Side-chain substitutions in a minibinder against a bacterial GAF domain

The starting design is a 72-residue minibinder that lays two helices against a bacterial GAF domain-containing protein. All structures and binding outcomes described here come from computation, and none has been measured.

Target sequence: MPPYADAHPPGPADLPALDEALARDIGHRLFTVLVYDWGRGESLRAYSSAPDAYPPGGAKPIRPGSAYYNRVIVAGEPQWCRDAADIRAAFFDHALILSLGCESAVNVPVRDGDTPLGSLNLLHQAGWYTPAMLPALRDYAAQAAPLLKAIIVDRLGAGAAAFHAGNP

Starting binder sequence: MSAKKKILEAILKKMMDFYFEKAEEAEAIYARNKANGGKLSEEDKKKLEKLEKAFKRFNKIYQILLLEKLMS

Structure prediction before any mutation:
Amino acid sequence: MPPYADAHPPGPADLPALDEALARDIGHRLFTVLVYDWGRGESLRAYSSAPDAYPPGGAKPIRPGSAYYNRVIVAGEPQWCRDAADIRAAFFDHALILSLGCESAVNVPVRDGDTPLGSLNLLHQAGWYTPAMLPALRDYAAQAAPLLKAIIVDRLGAGAAAFHAGNP
Amino acid sequence: MSAKKKILEAILKKMMDFYFEKAEEAEAIYARNKANGGKLSEEDKKKLEKLEKAFKRFNKIYQILLLEKLMS
């Protein structure tokens, strides 16, 4: 029986609070949040639980046809990496990820309705993430949606406002 | 959800489905290119240019409509 998380406790106030809740309830060695900037064709790292070793910021192209794109963005399904071999296949920067002790991952879509906003990305030792965790991960993704929406609006609104204000 | 938000969500979903179809076309061209030592035929170059234009146009329109939905 799924919990009524939406009907009971309020969601985390911000991304650090979400990080803390996920670390407590699910576990991670690395947690990041990606948001999509479709206007630039980029995926932006909006948050990192390890900002010194794996900093926020930076952008990488949204890659149509990739497993992440097809599964997480288009299908709205989580992508699972079970072990180091899966990490090497899925992450361009896998050497850095592996050096942090991250040999499994789950990328959990965050949506506003059916509209993709970004993903919650949790990484841990090999074998940590299993499909049994999916109900809890989906609940956290639903709680994260307002936070990602605010980031997208602020990020894109600031750029749009600067452009429209005649500040070329 | 308002009627405007429902309409925008439906439009955005259709645009994503179309974008997925175009991404599959590009993947097929690159798969052929890899098998042919990385050389693109003139036909395939023309198809890729057309797809790149479509991706650029799609991305701009999608972002505008996404913002409209999120801010409404």
């Amino acid at each position: 029986m799924p919990p009524y998380a939406d009907a009971h406790p309020p969601g985390p106030a911000d991304l650090p609070a979400l990080d803390e809740a996920l670390a407590r309830d699910i576990g991670h060695r690395l947690f990041t949040v990606l948001v999509y900037d479709w206007g630039r064709g980029e995926s932006l790292r909006a948050y990192s639980s390890a900002p010194d070793a794996y900093p926020p910021g930076g952008a990488k192209p949204i890659r149509p046809g990739s497993a992440y794109y097809n599964r997480v963005i288009v299908a709205g399904e989580p992508q699972w990496c079970r072990d180091a071999a899966d990490i090497r296949a899925a992450f361009f920067d896998h050497a850095l990820i592996l050096s942090l002790g991250c040999e499994s991952a789950v990328n959990v879509p965050v949506r506003d309705g059916d509209t993709p906003l970004g993903s919650l990305n949790l990484l841990h030792q090999a074998g940590w993430y299993t499909p049994a965790m999916l109900p809890a991960l989906r609940d956290y993704a639903a709680q994260a949606a307002p936070l990602l929406k605010a980031i997208i609006v602020d990020r894109l609104g600031a750029g749009a406002a600067a452009f429209h204000a005649g500040n070329p | 959800m308002s009627a405007k938000k429902k309409i925008l969500e439906a439009i955005l979903k259709k645009m994503m489905d179309f974008y997925f179809e175009k991404a599959e076309e590009a993947e097929a061209i690159y798969a052929r290119n890899k098998a042919n030592g990385g050389k693109l035929s003139e036909e395939d170059k023309k198809k890729l240019e057309k797809l790149e234009k479509a991706f650029k146009r799609f991305n701009k329109i999608y972002q505008i409509l996404l913002l409209e939905k999120l801010m409404s």

On the binder's first helix, Met16, Tyr19 and Phe20 cover a largely nonpolar target surface that includes Trp38, Pro64 and Val74. From the second helix, Asn59, Tyr62 and Gln63 gather around target Trp38, while Lys69 and Leu70 reach the region of target Asp112. Each mutant is made from the best design so far, called the reference, and compared with it.

L70I gives a poorer predicted binder. Binder Leu70 nestles among target Asp112, Leu117, Lys149, Ile152 and Val153, whereas the isoleucine mutant cannot be placed reliably. Isoleucine is equally large and nonpolar but branches nearer the backbone, so this pocket probably selects for shape.

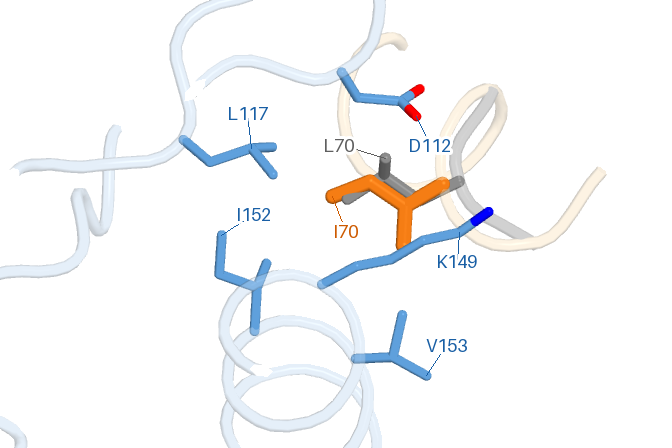
L70I overlaid on the reference pose near target Leu117, Ile152 and Val153, with the old side chain gray, the new one orange and target residues blue. In every panel, a dashed line is a polar contact in that particular model; the description keeps to bonds found in a majority of the models.

K69F underperforms in silico. Binder Lys69 forms a salt bridge with target Asp112 and hydrogen bonds to the Asp112 backbone and to Thr115. A phenyl ring can supply neither kind of interaction, which may be why the mutant's pose is uncertain.

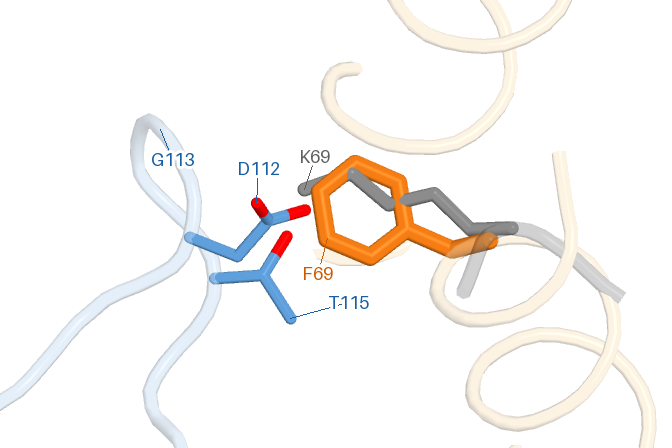
K69F overlaid on the reference pose beside target Asp112 and Thr115.

With F20W and E27D together, the design is less likely to bind, by the model. Binder Phe20 rests against target Asn70 and Val74, and Glu27 against Gly65. One side chain grows and the other shortens, but no dependable pose emerges and their effects cannot be separated.

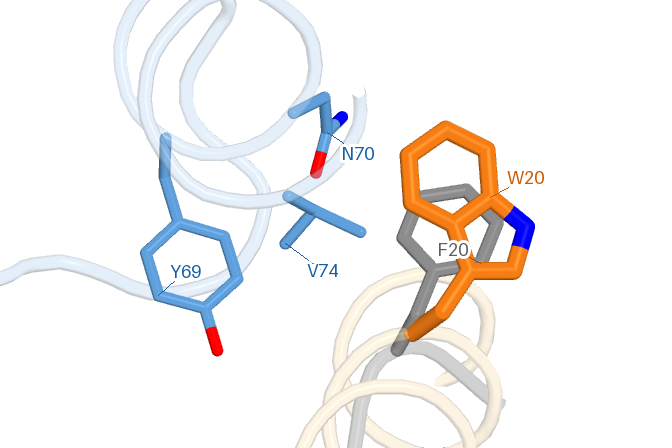
F20W beside target Tyr69, Asn70 and Val74.

The K69R mutant is predicted to bind more weakly, and its placement is doubtful. Arginine keeps the positive charge, so charge alone seems insufficient. Lysine's compact amino group may fit between target Asp112 and Thr115 in a way that a broad guanidinium cannot.

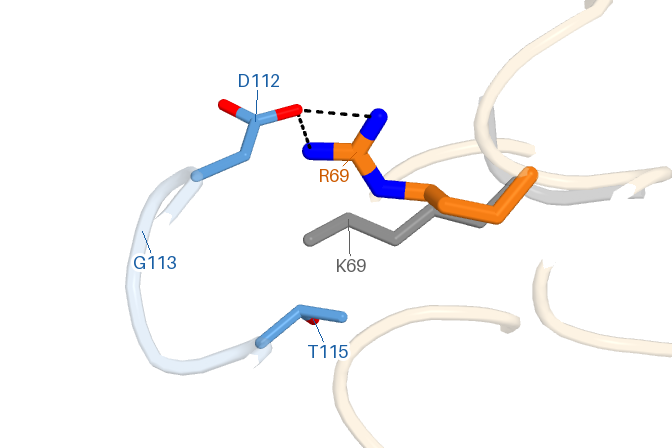
K69R beside target Asp112 and Thr115.

E9F is a poorer predicted binder. Binder Glu9 lies along target Gly113 and Asp114 and hydrogen bonds to the Asp114 backbone. Phenylalanine removes the pairing of like charges with Asp114, yet yields no trustworthy pose, suggesting that the polar contact is worth more than that relief.

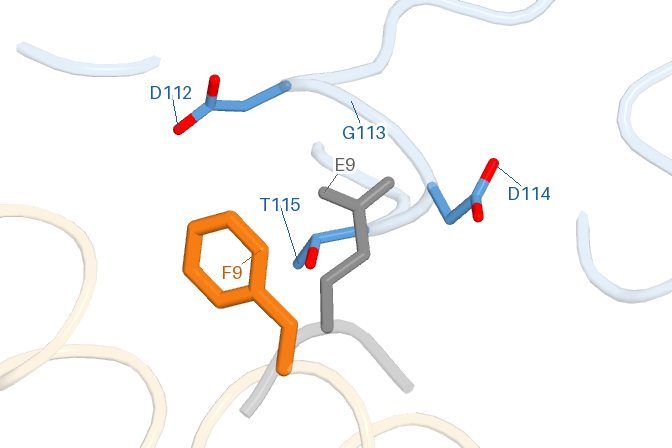
E9F beside target Gly113 and Asp114.

The double mutant L12W and Y62M underperforms in silico. Binder Leu12 only grazes target Thr115, while Tyr62 leans on Trp38. Added bulk at the first position or loss of the ring at the second could be responsible, but the mutant's pose is too uncertain to tell.

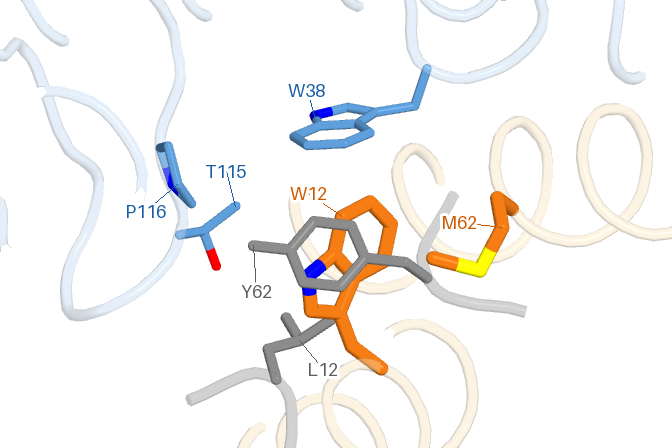
L12W and Y62M with target Trp38, Thr115 and Pro116.

Y30R is more likely to bind, by the model, and becomes the reference. Binder Tyr30 has no consistent target contact, and the arginine merely brushes target Pro64. So faint a contact explains little, although a flexible, charged side chain may suit this edge of the interface better than a ring.

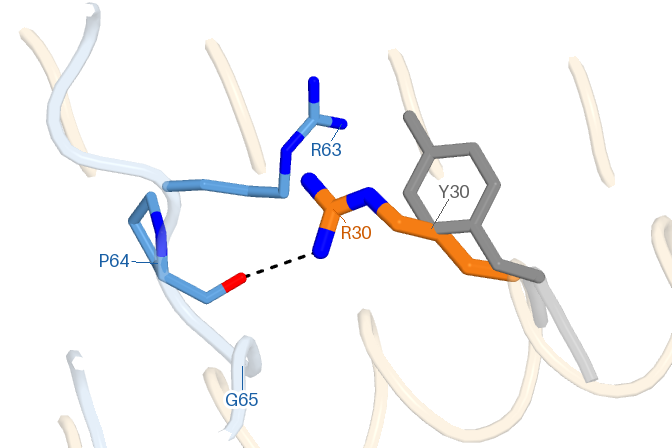
Y30R near target Arg63, Pro64 and Gly65, with the old binder overlaid on the new pose.

R30L is predicted to bind more weakly, so the arginine stays. Leucine loses the light touch on target Pro64 and gains nothing in its place, consistent with a preference for a long, polar residue here.

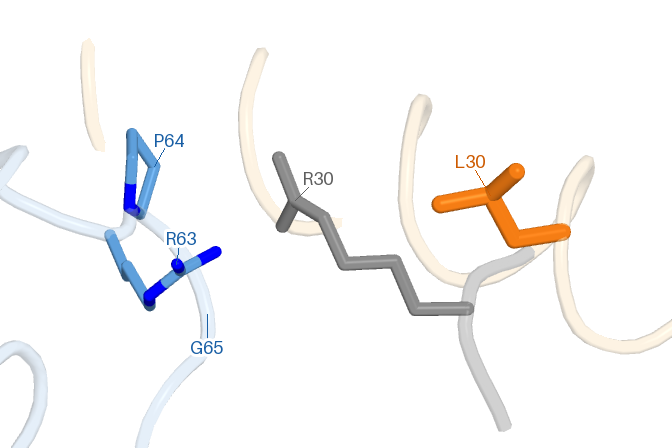
R30L near target Arg63, Pro64 and Gly65.

Combining E27G and K69M gives a far poorer predicted binder, with no reliable pose. Glycine removes the side chain that meets target Gly65, and methionine mimics lysine's shape without the amino group that engages Asp112 and Thr115. The result agrees with the earlier changes to Lys69, though either mutation could contribute.

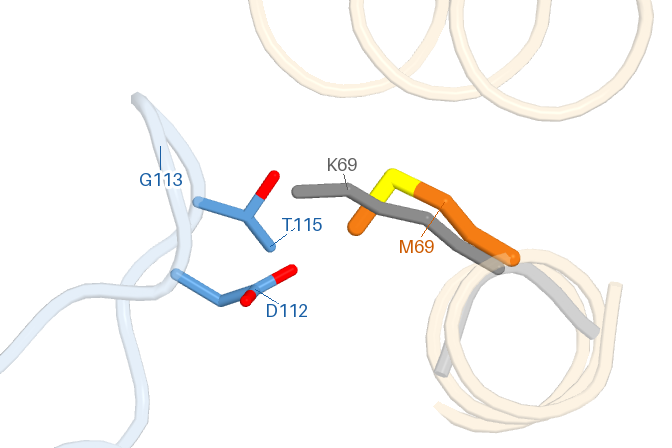
K69M overlaid on the reference pose beside target Asp112 and Thr115.

R30W underperforms by a wide margin in silico. Arginine's glancing contact with target Pro64 gives way to an unresolved pose. Tyrosine, leucine and tryptophan all trail arginine, which suggests that hydrophobic bulk is unhelpful at this position.

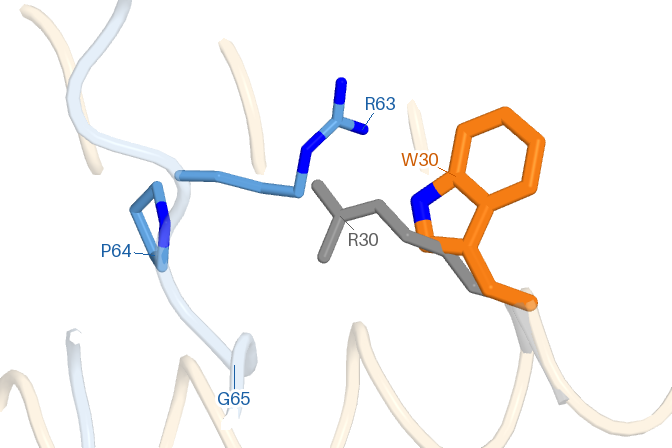
R30W overlaid on the reference pose near target Arg63, Pro64 and Gly65.

E24N is predicted to bind more tightly and is carried forward. Binder Glu24 makes no lasting target contact, whereas the asparagine just reaches target Asn70. Its short, neutral amide can both donate and accept hydrogen bonds, making it a plausible partner for another asparagine.

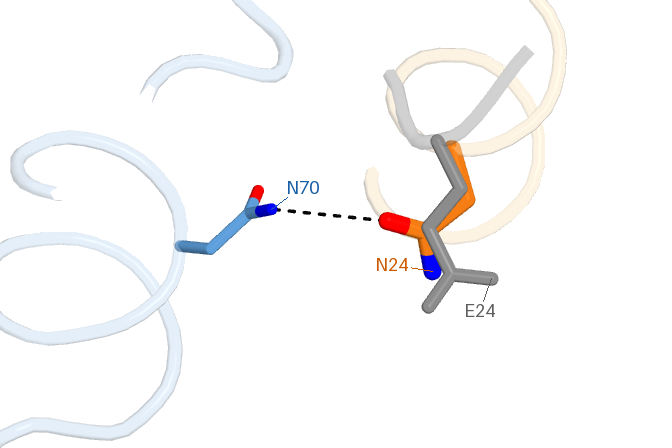
E24N beside target Asn70.

Together, A23G and L67I outperform the reference in silico, and both are kept. Binder Ala23 sits against target Pro64, while the glycine only skims Pro64 and Gly65. Ile67 retains leucine's contacts with target Leu156 and Gly157 and adds Ile152 and Ala160. Elsewhere, the backbone of binder Leu70 gains a hydrogen bond to target Lys149, although binder Arg30 now lies near the like-charged target Arg63. Broader nonpolar contact could explain the gain, but neither mutation is tested alone.

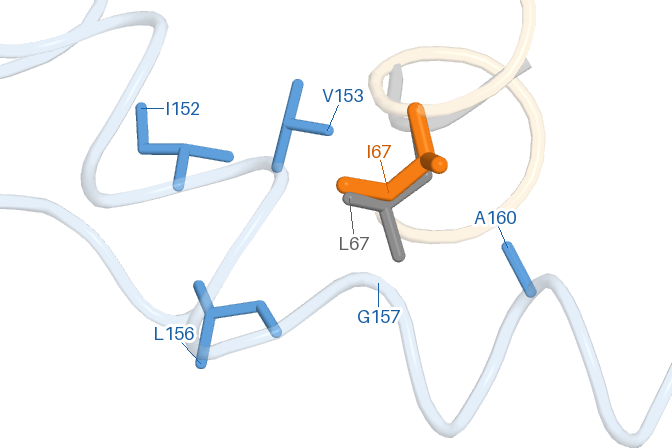
L67I among target Ile152, Leu156, Gly157 and Ala160.

Q63V is less likely to bind, by the model. Binder Gln63 hydrogen bonds to the backbone of target Trp38 and Gly39, whereas valine can only press against Trp38 and Leu156. Binder Met16 also loses target Ile73, and binder Leu70 loses Ile152. The glutamine's hydrogen bonds probably help hold the helices in position.

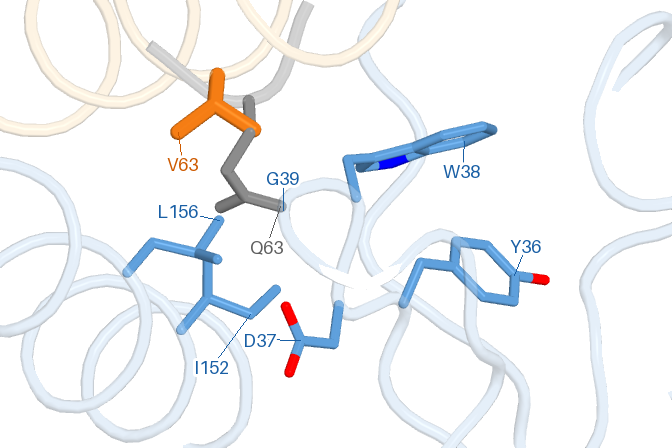
Q63V beside target Trp38, Gly39 and Leu156.

The mutant carrying E9R and E27S is predicted to bind much more weakly. Ser27 still meets target Gly65, but Arg9 gives up the hydrogen bond to the backbone of target Asp114 and hardly contacts that residue despite their opposite charges. This echoes E9F, although the serine may share responsibility.

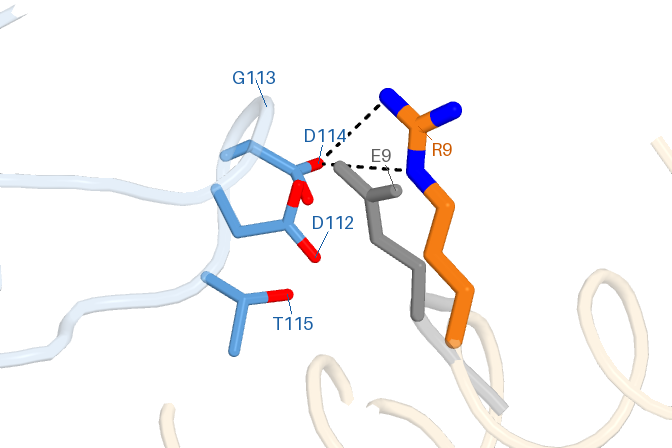
E9R beside target Gly113 and Asp114.

F18K gives a far better predicted binder and becomes the reference. Neither residue at this position contacts the target consistently. Binder Phe58 gains target Trp38, while binder Met16 loses target Ile73 and binder Tyr19 loses target Tyr69. These shifts do not explain so large a gain; lysine may act indirectly, by changing how the helices settle.

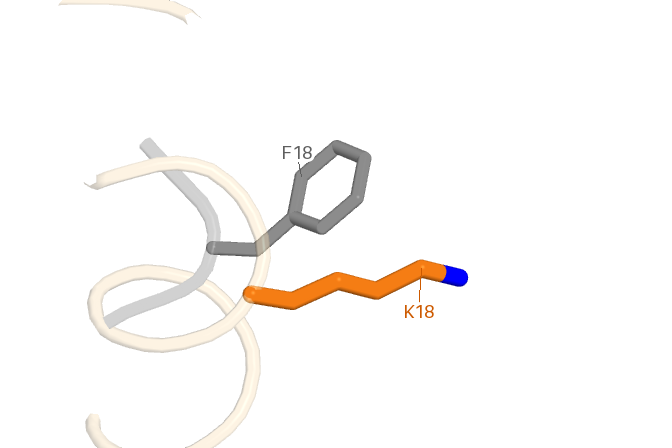
F18K, with no target residue close enough to be drawn.

N24H underperforms sharply in silico. In the current reference, binder Asn24 hydrogen bonds to target Asn70, but histidine only brushes Asn70 and Gly65. Binder Tyr19 gains contact with target Trp38 and Pro64, while binder Glu9 loses Gly113. As with glutamate earlier, the larger side chain seems unable to match asparagine's geometry.

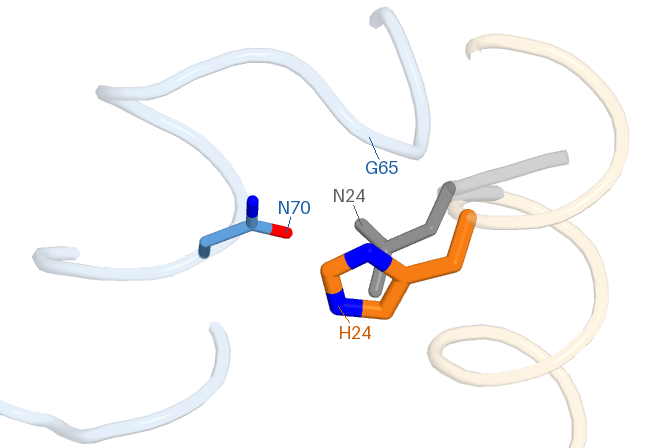
N24H beside target Gly65 and Asn70.

With M16L and L70Q, the design is far less likely to bind, by the model, and adopts a different pose. Binder Met16 had covered target Trp38 and Val74, but Leu16 only grazes another patch around Arg82 and Tyr129. Gln70 abandons the leucine's pocket to hydrogen bond with target Gln125. A polar amide is a poor match for that largely nonpolar pocket, though the move cannot be assigned to either mutation alone.

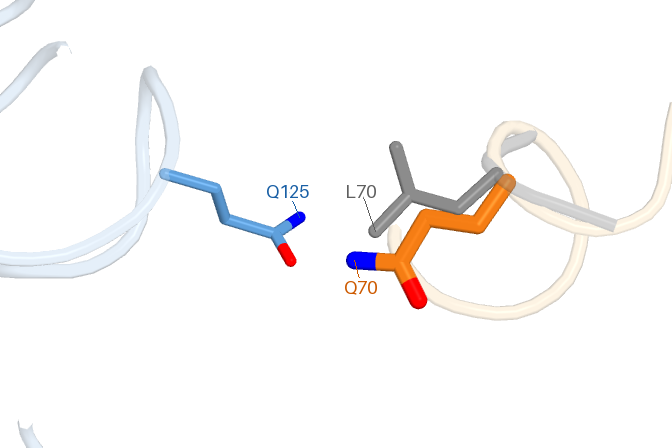
L70Q beside target Gln125, with the old binder overlaid on the new pose.

Y62N is a poorer predicted binder. Asparagine still touches target Trp38, but with less surface than tyrosine. Binder Leu12 gains target Thr115 and Tyr19 gains Trp38 and Pro64, while Met16, Phe20 and Phe58 lose target Val74, Asn70 and Trp38, respectively. The aromatic ring, also removed in the earlier mutant containing Y62M, probably supports the surrounding packing.

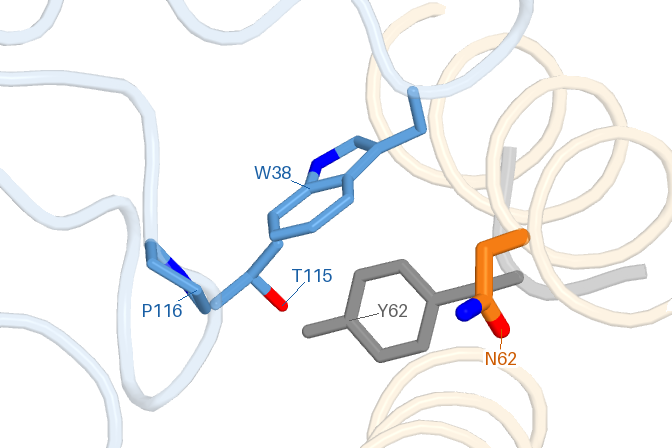
Y62N with target Trp38, Thr115 and Pro116.

The best design overall is therefore the reference carrying F18K, A23G, E24N, Y30R and L67I. It is predicted to bind far more tightly than the starting design, and its interface is modelled with confidence.

Final binder sequence: MSAKKKILEAILKKMMDKYFEKGNEAEAIRARNKANGGKLSEEDKKKLEKLEKAFKRFNKIYQILLIEKLMS

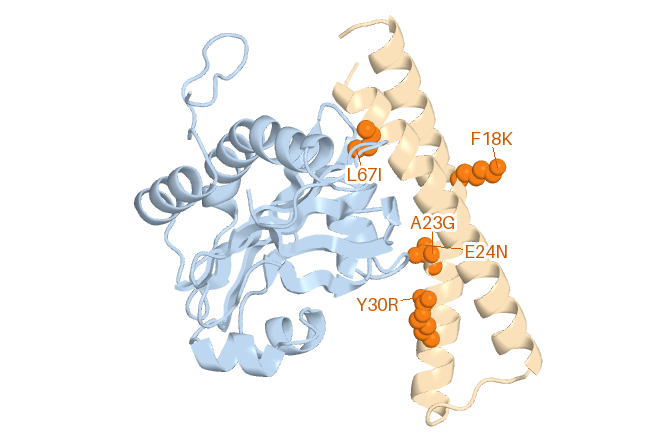
The final complex, with the target pale blue, the binder pale orange and the side chains that differ from the start as orange spheres.

Against this target, the predictions favor two nonpolar contact regions framed by well-placed polar groups. Target Trp38 and Val74 are covered by binder Met16, Phe20, Phe58 and Tyr62, with an aromatic ring preferred at position 62. The pocket by target Leu117, Ile152 and Val153 favors leucine at binder position 70, with Ile67 and Met71 alongside. The preferred polar partners are binder Lys69 for target Asp112 and Thr115, Gln63 for the backbone of Trp38 and Gly39, Glu9 for the backbone of Asp114, and Asn24 for Asn70. Binder Glu27 forms a salt bridge with target Arg63 in the final model, but is never mutated alone. At the margin and away from the interface, arginine at position 30 and lysine at position 18 are favored over the hydrophobic residues tried there. The predictions argue against replacing the hydrogen-bonding residues with nonpolar ones, and against assuming that similar side chains are interchangeable, since even L70I and K69R lower predicted binding.